# Reshaping an antibody against a Pseudomonas Imm40 protein

The surface this antibody covers is built mainly from two helices and an adjoining loop, mixing hydrophobic side chains with charged ones. It belongs to an Immunity protein 40 domain-containing protein from Pseudomonas. All structures and binding effects here are inferred by computation, not observed.

Target sequence: MVIFWSEEIDAILDAGDSLESSGVRNWALTPVQAIDAIVRLSDAGVAILGGDVYVLGLGHVEQDYNSWFCNKDNFESEADFVVRSALEAREYVECYGVSNDGVFFALVPRA

Starting antibody Fv: VH: EVQLQQFGAELVKPGASVKISCKASGYTFTDYFMDWVKQSHGKSLEWIGDIFPEAGLAVYNQKFKGKATLTVDKSSSTAYMELRSLTSEDTAIYYCARKQSMALDHWGQGTSVTVSS VL: DIVMTQSPSSLSVSAGEKVTMSCKSSQSLLHSPFNKNLLAWYQQKPGQPPKLLISGASIRASGVPDRFTGSGSGTDFTLTISSVQAEDLAVYYCQNPRVGLATFGAGTKLELK

The predicted pose of the binder on its target:
Amino acid sequence: MVIFWSEEIDAILDAGDSLESSGVRNWALTPVQAIDAIVRLSDAGVAILGGDVYVLGLGHVEQDYNSWFCNKDNFESEADFVVRSALEAREYVECYGVSNDGVFFALVPRA
Amino acid sequence: EVQLQQFGAELVKPGASVKISCKASGYTFTDYFMDWVKQSHGKSLEWIGDIFPEAGLAVYNQKFKGKATLTVDKSSSTAYMELRSLTSEDTAIYYCARKQSMALDHWGQGTSVTVSS
Amino acid sequence: DIVMTQSPSSLSVSAGEKVTMSCKSSQSLLHSPFNKNLLAWYQQKPGQPPKLLISGASIRASGVPDRFTGSGSGTDFTLTISSVQAEDLAVYYCQNPRVGLATFGAGTKLELK
């Protein structure tokens, strides 16, 4: 079994569809799956450095080059960063809305 | 049709706790955040927090940490808020509301909590 | 915290008149990744829960009449009712909906003469 990030993180993210066939060591998550993963990663103390947006093309999930990133601030504690990064990730995904068919997210955890 | 059912009134004594419910129907309960909002005397609105029902995990306004606890029962599509150590400052109407696309698009009718002096 | 300031606190107008009301935030509500102003407007009629009017500063919710228009960006936002009707008697609230720190304005009460 191939570990992409860690056993704990992979157990959260593997709710999505593997992107390995596209050469990406991550999972494509629907908006609802992404929200669930974000709240679970935050509860586990794992910060979220950003993510990439994928769209369903002709039979394939393709990167649409929309992304976000969240860097730790100089004086921010690790615990505060975990919380802030999760809230920023939630905000990004929530702006799409749950009913946005054909949109997927690959989250980048701080592993 | 999205509906959020709340019951209309609770009269409670100072120092007690109250748990109020919000039963959702007409949509997939586990797909949307449920928010809770306090309204004192029909004037100000204050956001208490939200909960993602699938995970059962909540985020709180700092002002309400230690006062409010948000939970869900996924099997009955019901969200709950417990308010503890009640004082006259907690006398208000409390709404549940569904969040979609960064807005509260459906609201319950509210539960009036009155803390007797 | 992001402070939401609404003005005026109340308005009294005749039916058919145009009404504008202001909402200002202490910090920008622009969500840079989508270039989207995260501001909501709610209407609360007497004895009723709030009802969503506007999301994203300018997007009318389903079933909201065309006479309601949201505008503005950054820190300055306006709700306009182009021709006030009797059923528009309500308090209007703006909201910063940002995750973890949502805040509401104090409201603008609309009364009819």

Antibody residues are marked HC (heavy chain) or LC (light chain) and numbered sequentially along each chain; unmarked residues belong to the target. Each design is built on and compared with the best so far, called the template.

## Design 1: HC F33L/D50L/A55V

The HC F33L/D50L/A55V variant's predicted affinity drops sharply. In the template, HC Phe33 packs against Ile35, Val39, Arg90 and Glu94, HC Asp50 forms a salt bridge with Arg90, and HC Ala55 touches Arg40. The variant has no reliable pose, but losing both ring and charge beside Arg90 is a plausible cause.

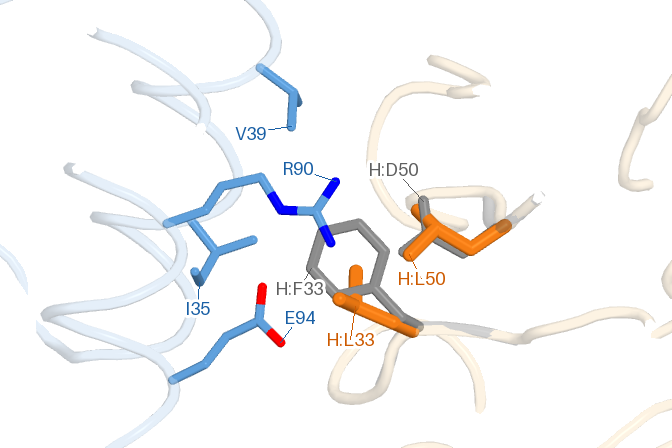
HC F33L/D50L overlaid on the template's pose, with old side chains gray, new ones orange, and target Ile35, Val39, Arg90 and Glu94 blue. Here and below, any dashes link polar atoms that lie close in one sampled model; the text follows the consensus of the predictions, so the two can differ.

## Design 2: HC L57H/M102L and LC F34A

With HC L57H/M102L and LC F34A, predicted binding is enhanced. HC His57 keeps Val39 but gives up Arg40 and Asp43. In CDR-H3, HC Leu102 packs on Glu94 and Cys95, where methionine met Glu91 and Glu94. LC Ala34 holds Tyr92 and Cys95 but releases Tyr96. Less bulk may let the loops settle better, though no mutation can be credited alone. This becomes the template.

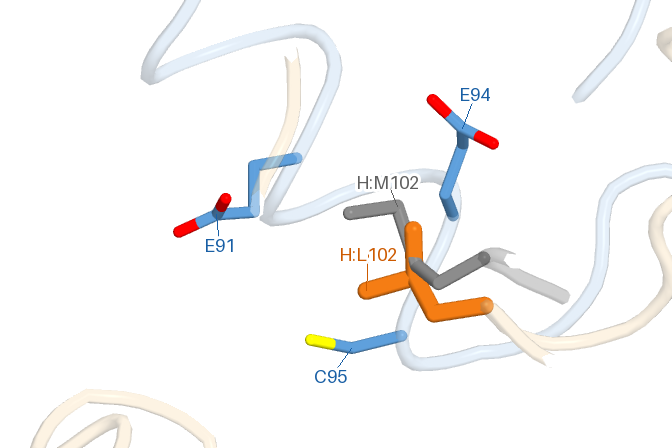
HC M102L beside Glu91, Glu94 and Cys95.

## Design 3: HC F33S/S101Y and LC L38G

Our model estimates that HC F33S/S101Y with LC L38G greatly diminishes binding. No dependable pose emerges. Serine and glycine probably cannot replace the packing of HC Phe33, or of LC Leu38 on Glu91 and Cys95. Tyrosine also adds bulk where HC Ser101 only grazes Glu94 through Gly97.

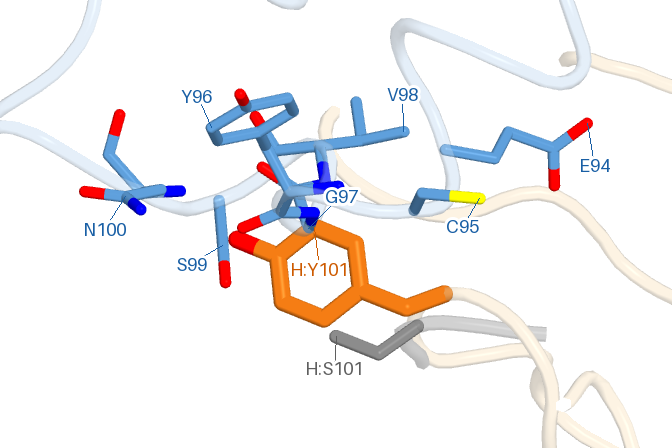
HC S101Y overlaid on the template's pose, near Glu94 through Asn100.

## Design 4: LC R98K/V99Y

The LC R98K/V99Y variant's computed affinity falls steeply. In CDR-L3, LC Lys98 keeps the salt bridge to Glu91 but loses arginine's packing there. LC Tyr99 loses valine's contact with Arg90 and its backbone hydrogen bond to Glu91. Preserving charge alone seems insufficient around this glutamate.

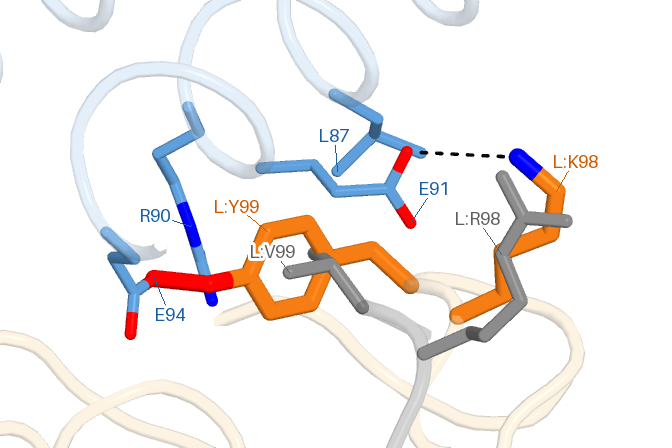
LC R98K/V99Y beside Leu87, Arg90, Glu91 and Glu94.

## Design 5: HC E54Y/S101N

For mutant HC E54Y/S101N, predicted binding is diminished. HC Tyr54 packs on Val32 and Asp36, where glutamate only brushed Val32, and HC Asn101 stays peripheral. However, HC Lys99 loses a salt bridge to Glu94 and HC Gln100 a hydrogen bond to Ser99, which may outweigh the new packing.

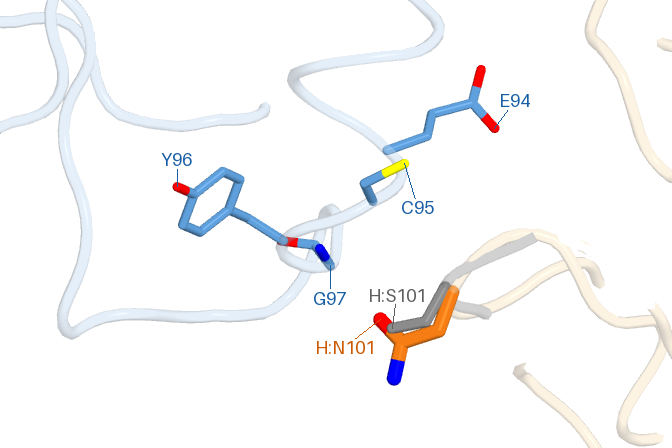
HC S101N beside Glu94, Cys95, Tyr96 and Gly97.

## Design 6: HC D50R/S101R and LC R98K

Our model estimates that HC D50R/S101R with LC R98K weakens binding severely. The pose is uncertain, but HC Arg50 would turn the salt bridge with Arg90 into a repulsion. Any effect of the long HC Arg101 or the shortened LC Lys98 cannot be separated from that.

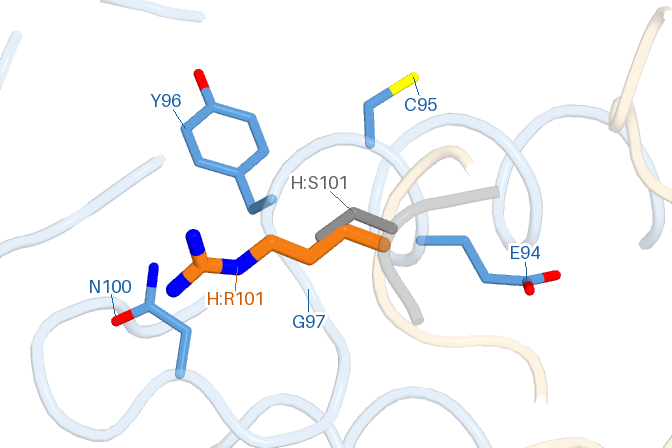
HC S101R overlaid on the template's pose, near Glu94 through Gly97 and Asn100.

## Design 7: HC F33H and LC R98N

The predicted affinity of the HC F33H, LC R98N variant decreases greatly, and no convincing pose remains. Histidine is smaller and more polar than phenylalanine, so it may suit Ile35 poorly. Neutral asparagine cannot form a salt bridge with Glu91.

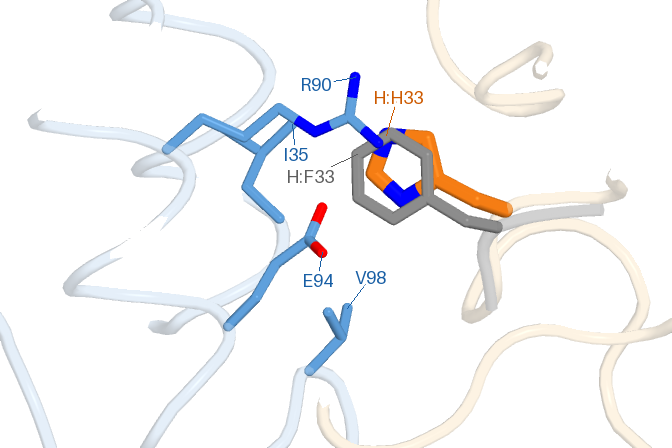
HC F33H beside Ile35, Arg90, Glu94 and Val98.

## Design 8: HC F33L/F52V and LC R98K

With HC F33L/F52V and LC R98K, modelled binding is much reduced, without a trustworthy pose. In the template, HC Phe52 covers Val32, Ile35 and Val98 alongside HC Phe33. Smaller aliphatic side chains probably underfill this hydrophobic patch, and lysine may add to the cost.

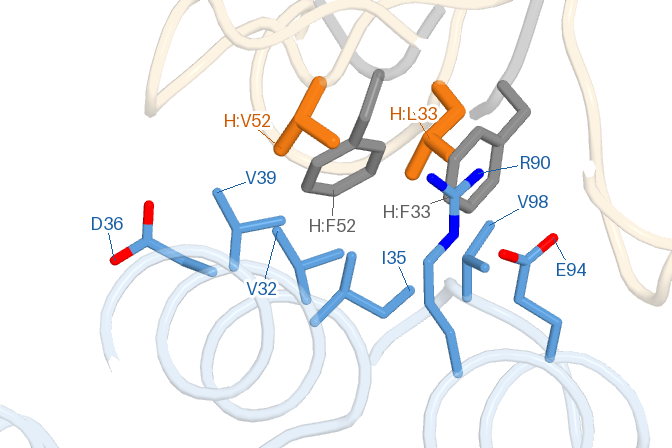
HC F33L/F52V near Val32, Ile35, Arg90, Glu94 and Val98.

## Design 9: HC Y32K/F52A and LC P33V

Our model estimates that HC Y32K/F52A with LC P33V sharply lowers binding. The antibody cannot be placed with confidence. The mutations remove the HC Phe52 ring, the tyrosine hydrogen-bonded to Ser99, and the rigid proline resting on Trp68 and Tyr92; any of these could matter.

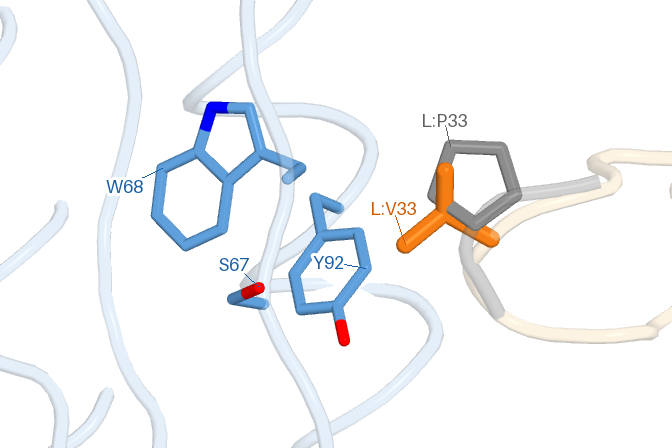
LC P33V beside Ser67, Trp68 and Tyr92.

## Design 10: HC Q100E and LC A102S

The HC Q100E, LC A102S variant's predicted affinity increases. HC Glu100 keeps glutamine's hydrogen bond to Ser99, adds bonds to the backbone of Val98 and Ser99, and packs on Gly97. A carboxylate is well suited to accepting bonds from a loop's amide groups. LC position 102 makes no steady contact before or after, so glutamate is the likelier, though untested, cause. Both mutations enter the template.

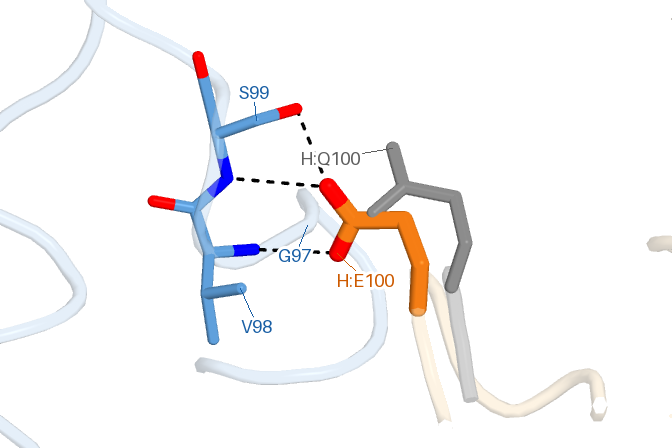
HC Q100E beside Gly97, Val98 and Ser99.

## Design 11: HC D31N/E54L/A55S

For mutant HC D31N/E54L/A55S, computed binding is enhanced. HC Asn31 retains the Val32 contact, HC Leu54 packs on Asp36, which glutamate scarcely reached, and HC Ser55 eases away from Val39. Removing negative charges near this acidic helix may reduce repulsion, although HC E54Y brought no gain in Design 5. This is the new template.

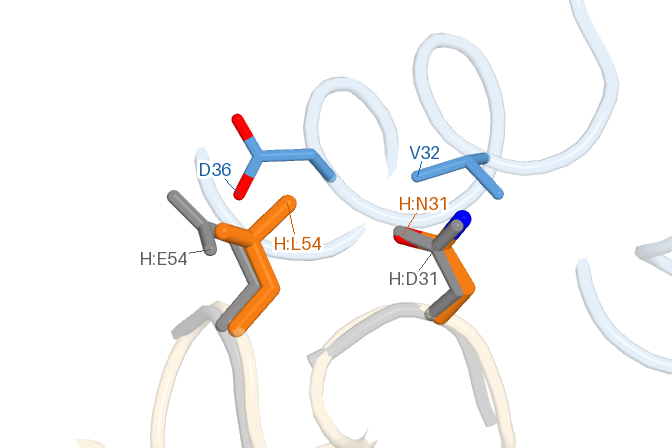
HC D31N/E54L beside Val32 and Asp36.

## Design 12: HC S55H/L102K and LC L38I

Our model estimates that HC S55H/L102K with LC L38I diminishes binding. HC Lys102 adds salt bridges to Glu91 and Glu94, and HC His55 packs on Val39. But LC Ile38 loses Glu91, and HC Glu100 loses Gly97 and its bond to the Val98 backbone. The new ion pairs may not repay these losses and the cost of desolvating lysine.

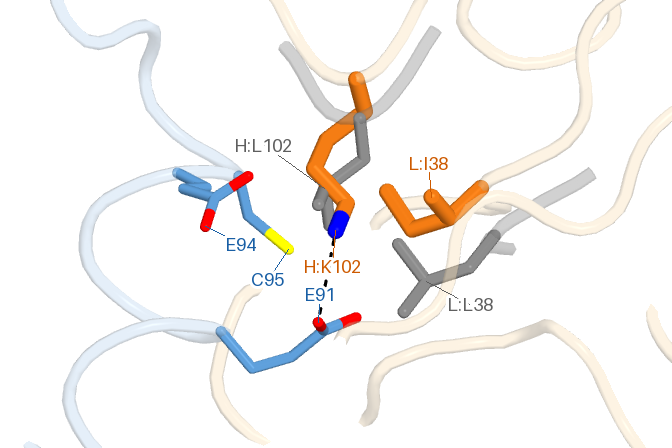
HC L102K and LC L38I beside Glu91, Glu94 and Cys95.

## Design 13: HC L54R/S101P

The HC L54R/S101P variant's expected affinity decreases. HC Arg54 gains Val32 packing and a salt bridge to Asp36, while HC Pro101 remains marginal. Elsewhere, LC Lys36 loses its hydrogen bond to the Cys95 backbone and HC Tyr32 leaves Val98. Proline may shift CDR-H3 enough to disturb its neighbors.

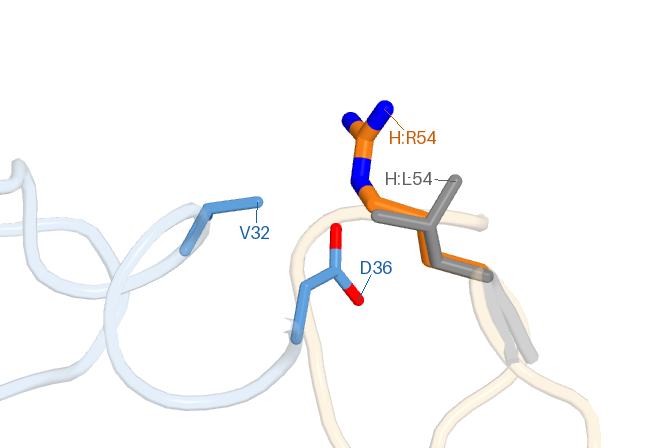
HC L54R beside Val32 and Asp36.

## Design 14: HC S101K and LC P33Q/V99Q

With HC S101K and LC P33Q/V99Q, predicted binding is roughly preserved. HC Lys101 packs on Tyr96 and Gly97. LC Gln33 trades Tyr92 for packing and a backbone hydrogen bond at Phe69. LC Gln99 gives up Leu87 and Arg90 but bonds to Glu88 and keeps its backbone bond to Glu91. Gains and losses apparently cancel, and the template stays.

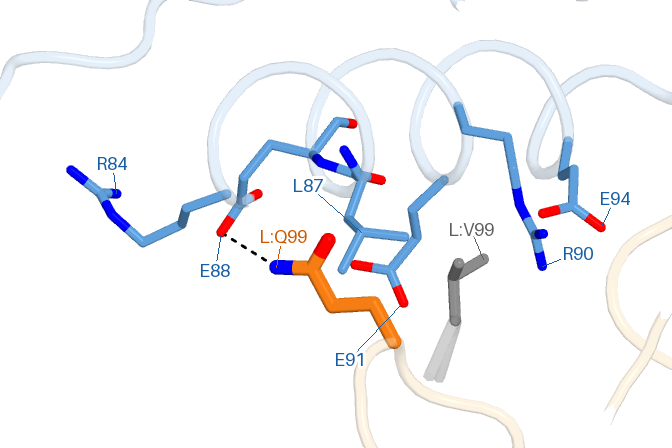
LC V99Q near Leu87, Glu88, Arg90 and Glu91.

## Design 15: HC Y32S and LC P33V/V99W

Our model estimates that HC Y32S with LC P33V/V99W reduces binding. HC Ser32 loses tyrosine's packing on Val98 and Ser99. LC Trp99 keeps the backbone bond to Glu91 but no longer packs on it, Leu87 or Arg90, suggesting a poor fit. LC Val33 retains proline's contacts and looks the least responsible.

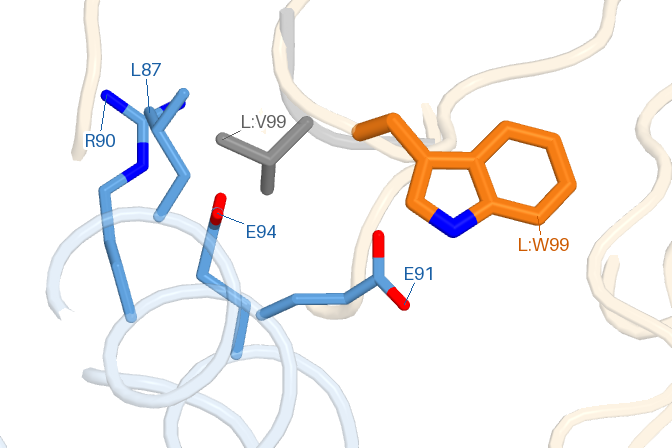
LC V99W near Leu87, Arg90, Glu91 and Glu94.

## Design 16: HC F33R/L54Y and LC R98K

The predicted affinity of the HC F33R/L54Y, LC R98K variant falls sharply. HC Arg33 loses Ile35 and brings a positive charge close to Arg90. HC Tyr54 still packs on Asp36, and LC Lys98 keeps both packing and salt bridge at Glu91, so HC F33R is the leading suspect.

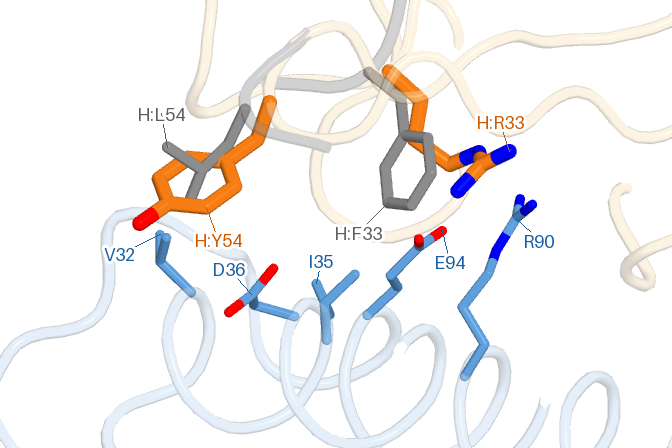
HC F33R/L54Y beside Val32, Ile35, Asp36, Arg90 and Glu94.

## What this target wants from a binder

Design 11 is the best overall, with a confidently modelled interface and predicted binding far stronger than at the start. It carries HC D31N/E54L/A55S/L57H/Q100E/M102L and LC F34A/A102S.

Final antibody Fv: VH: EVQLQQFGAELVKPGASVKISCKASGYTFTNYFMDWVKQSHGKSLEWIGDIFPLSGHAVYNQKFKGKATLTVDKSSSTAYMELRSLTSEDTAIYYCARKESLALDHWGQGTSVTVSS VL: DIVMTQSPSSLSVSAGEKVTMSCKSSQSLLHSPANKNLLAWYQQKPGQPPKLLISGASIRASGVPDRFTGSGSGTDFTLTISSVQAEDLAVYYCQNPRVGLSTFGAGTKLELK

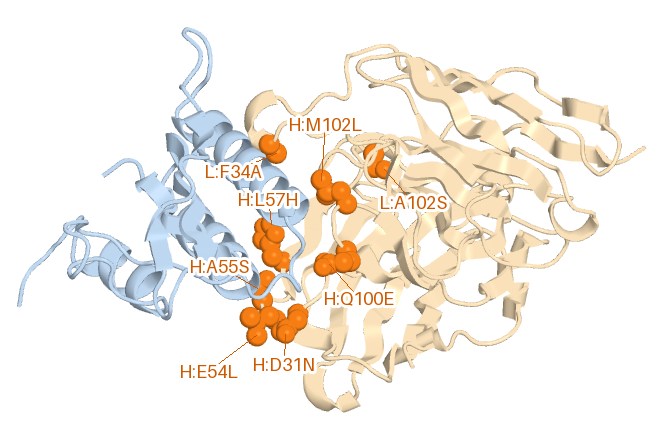
The final complex, with the target pale blue, the antibody pale orange and mutated side chains as orange spheres.

The predictions favor a core of aromatic rings at HC 33 and 52 over Ile35, aspartate at HC 50 against Arg90, and arginine at LC 98 against Glu91. Every design altering these fares far worse, though none changes just one residue.

Around that core, they favor glutamate at HC 100 and tyrosine at HC 32 for the Gly97 to Ser99 loop. Leucines suit HC 54 on Asp36, and HC 102 and LC 38 around Cys95. At LC 99, compact valine fits, and glutamine appears tolerable.

The predictions argue against new positive charge near Arg90, large rings at LC 99, and shrinking the core aromatics. Extra salt bridges bring no predicted gain in the designs where hydrogen bonds to the target's backbone are lost alongside them.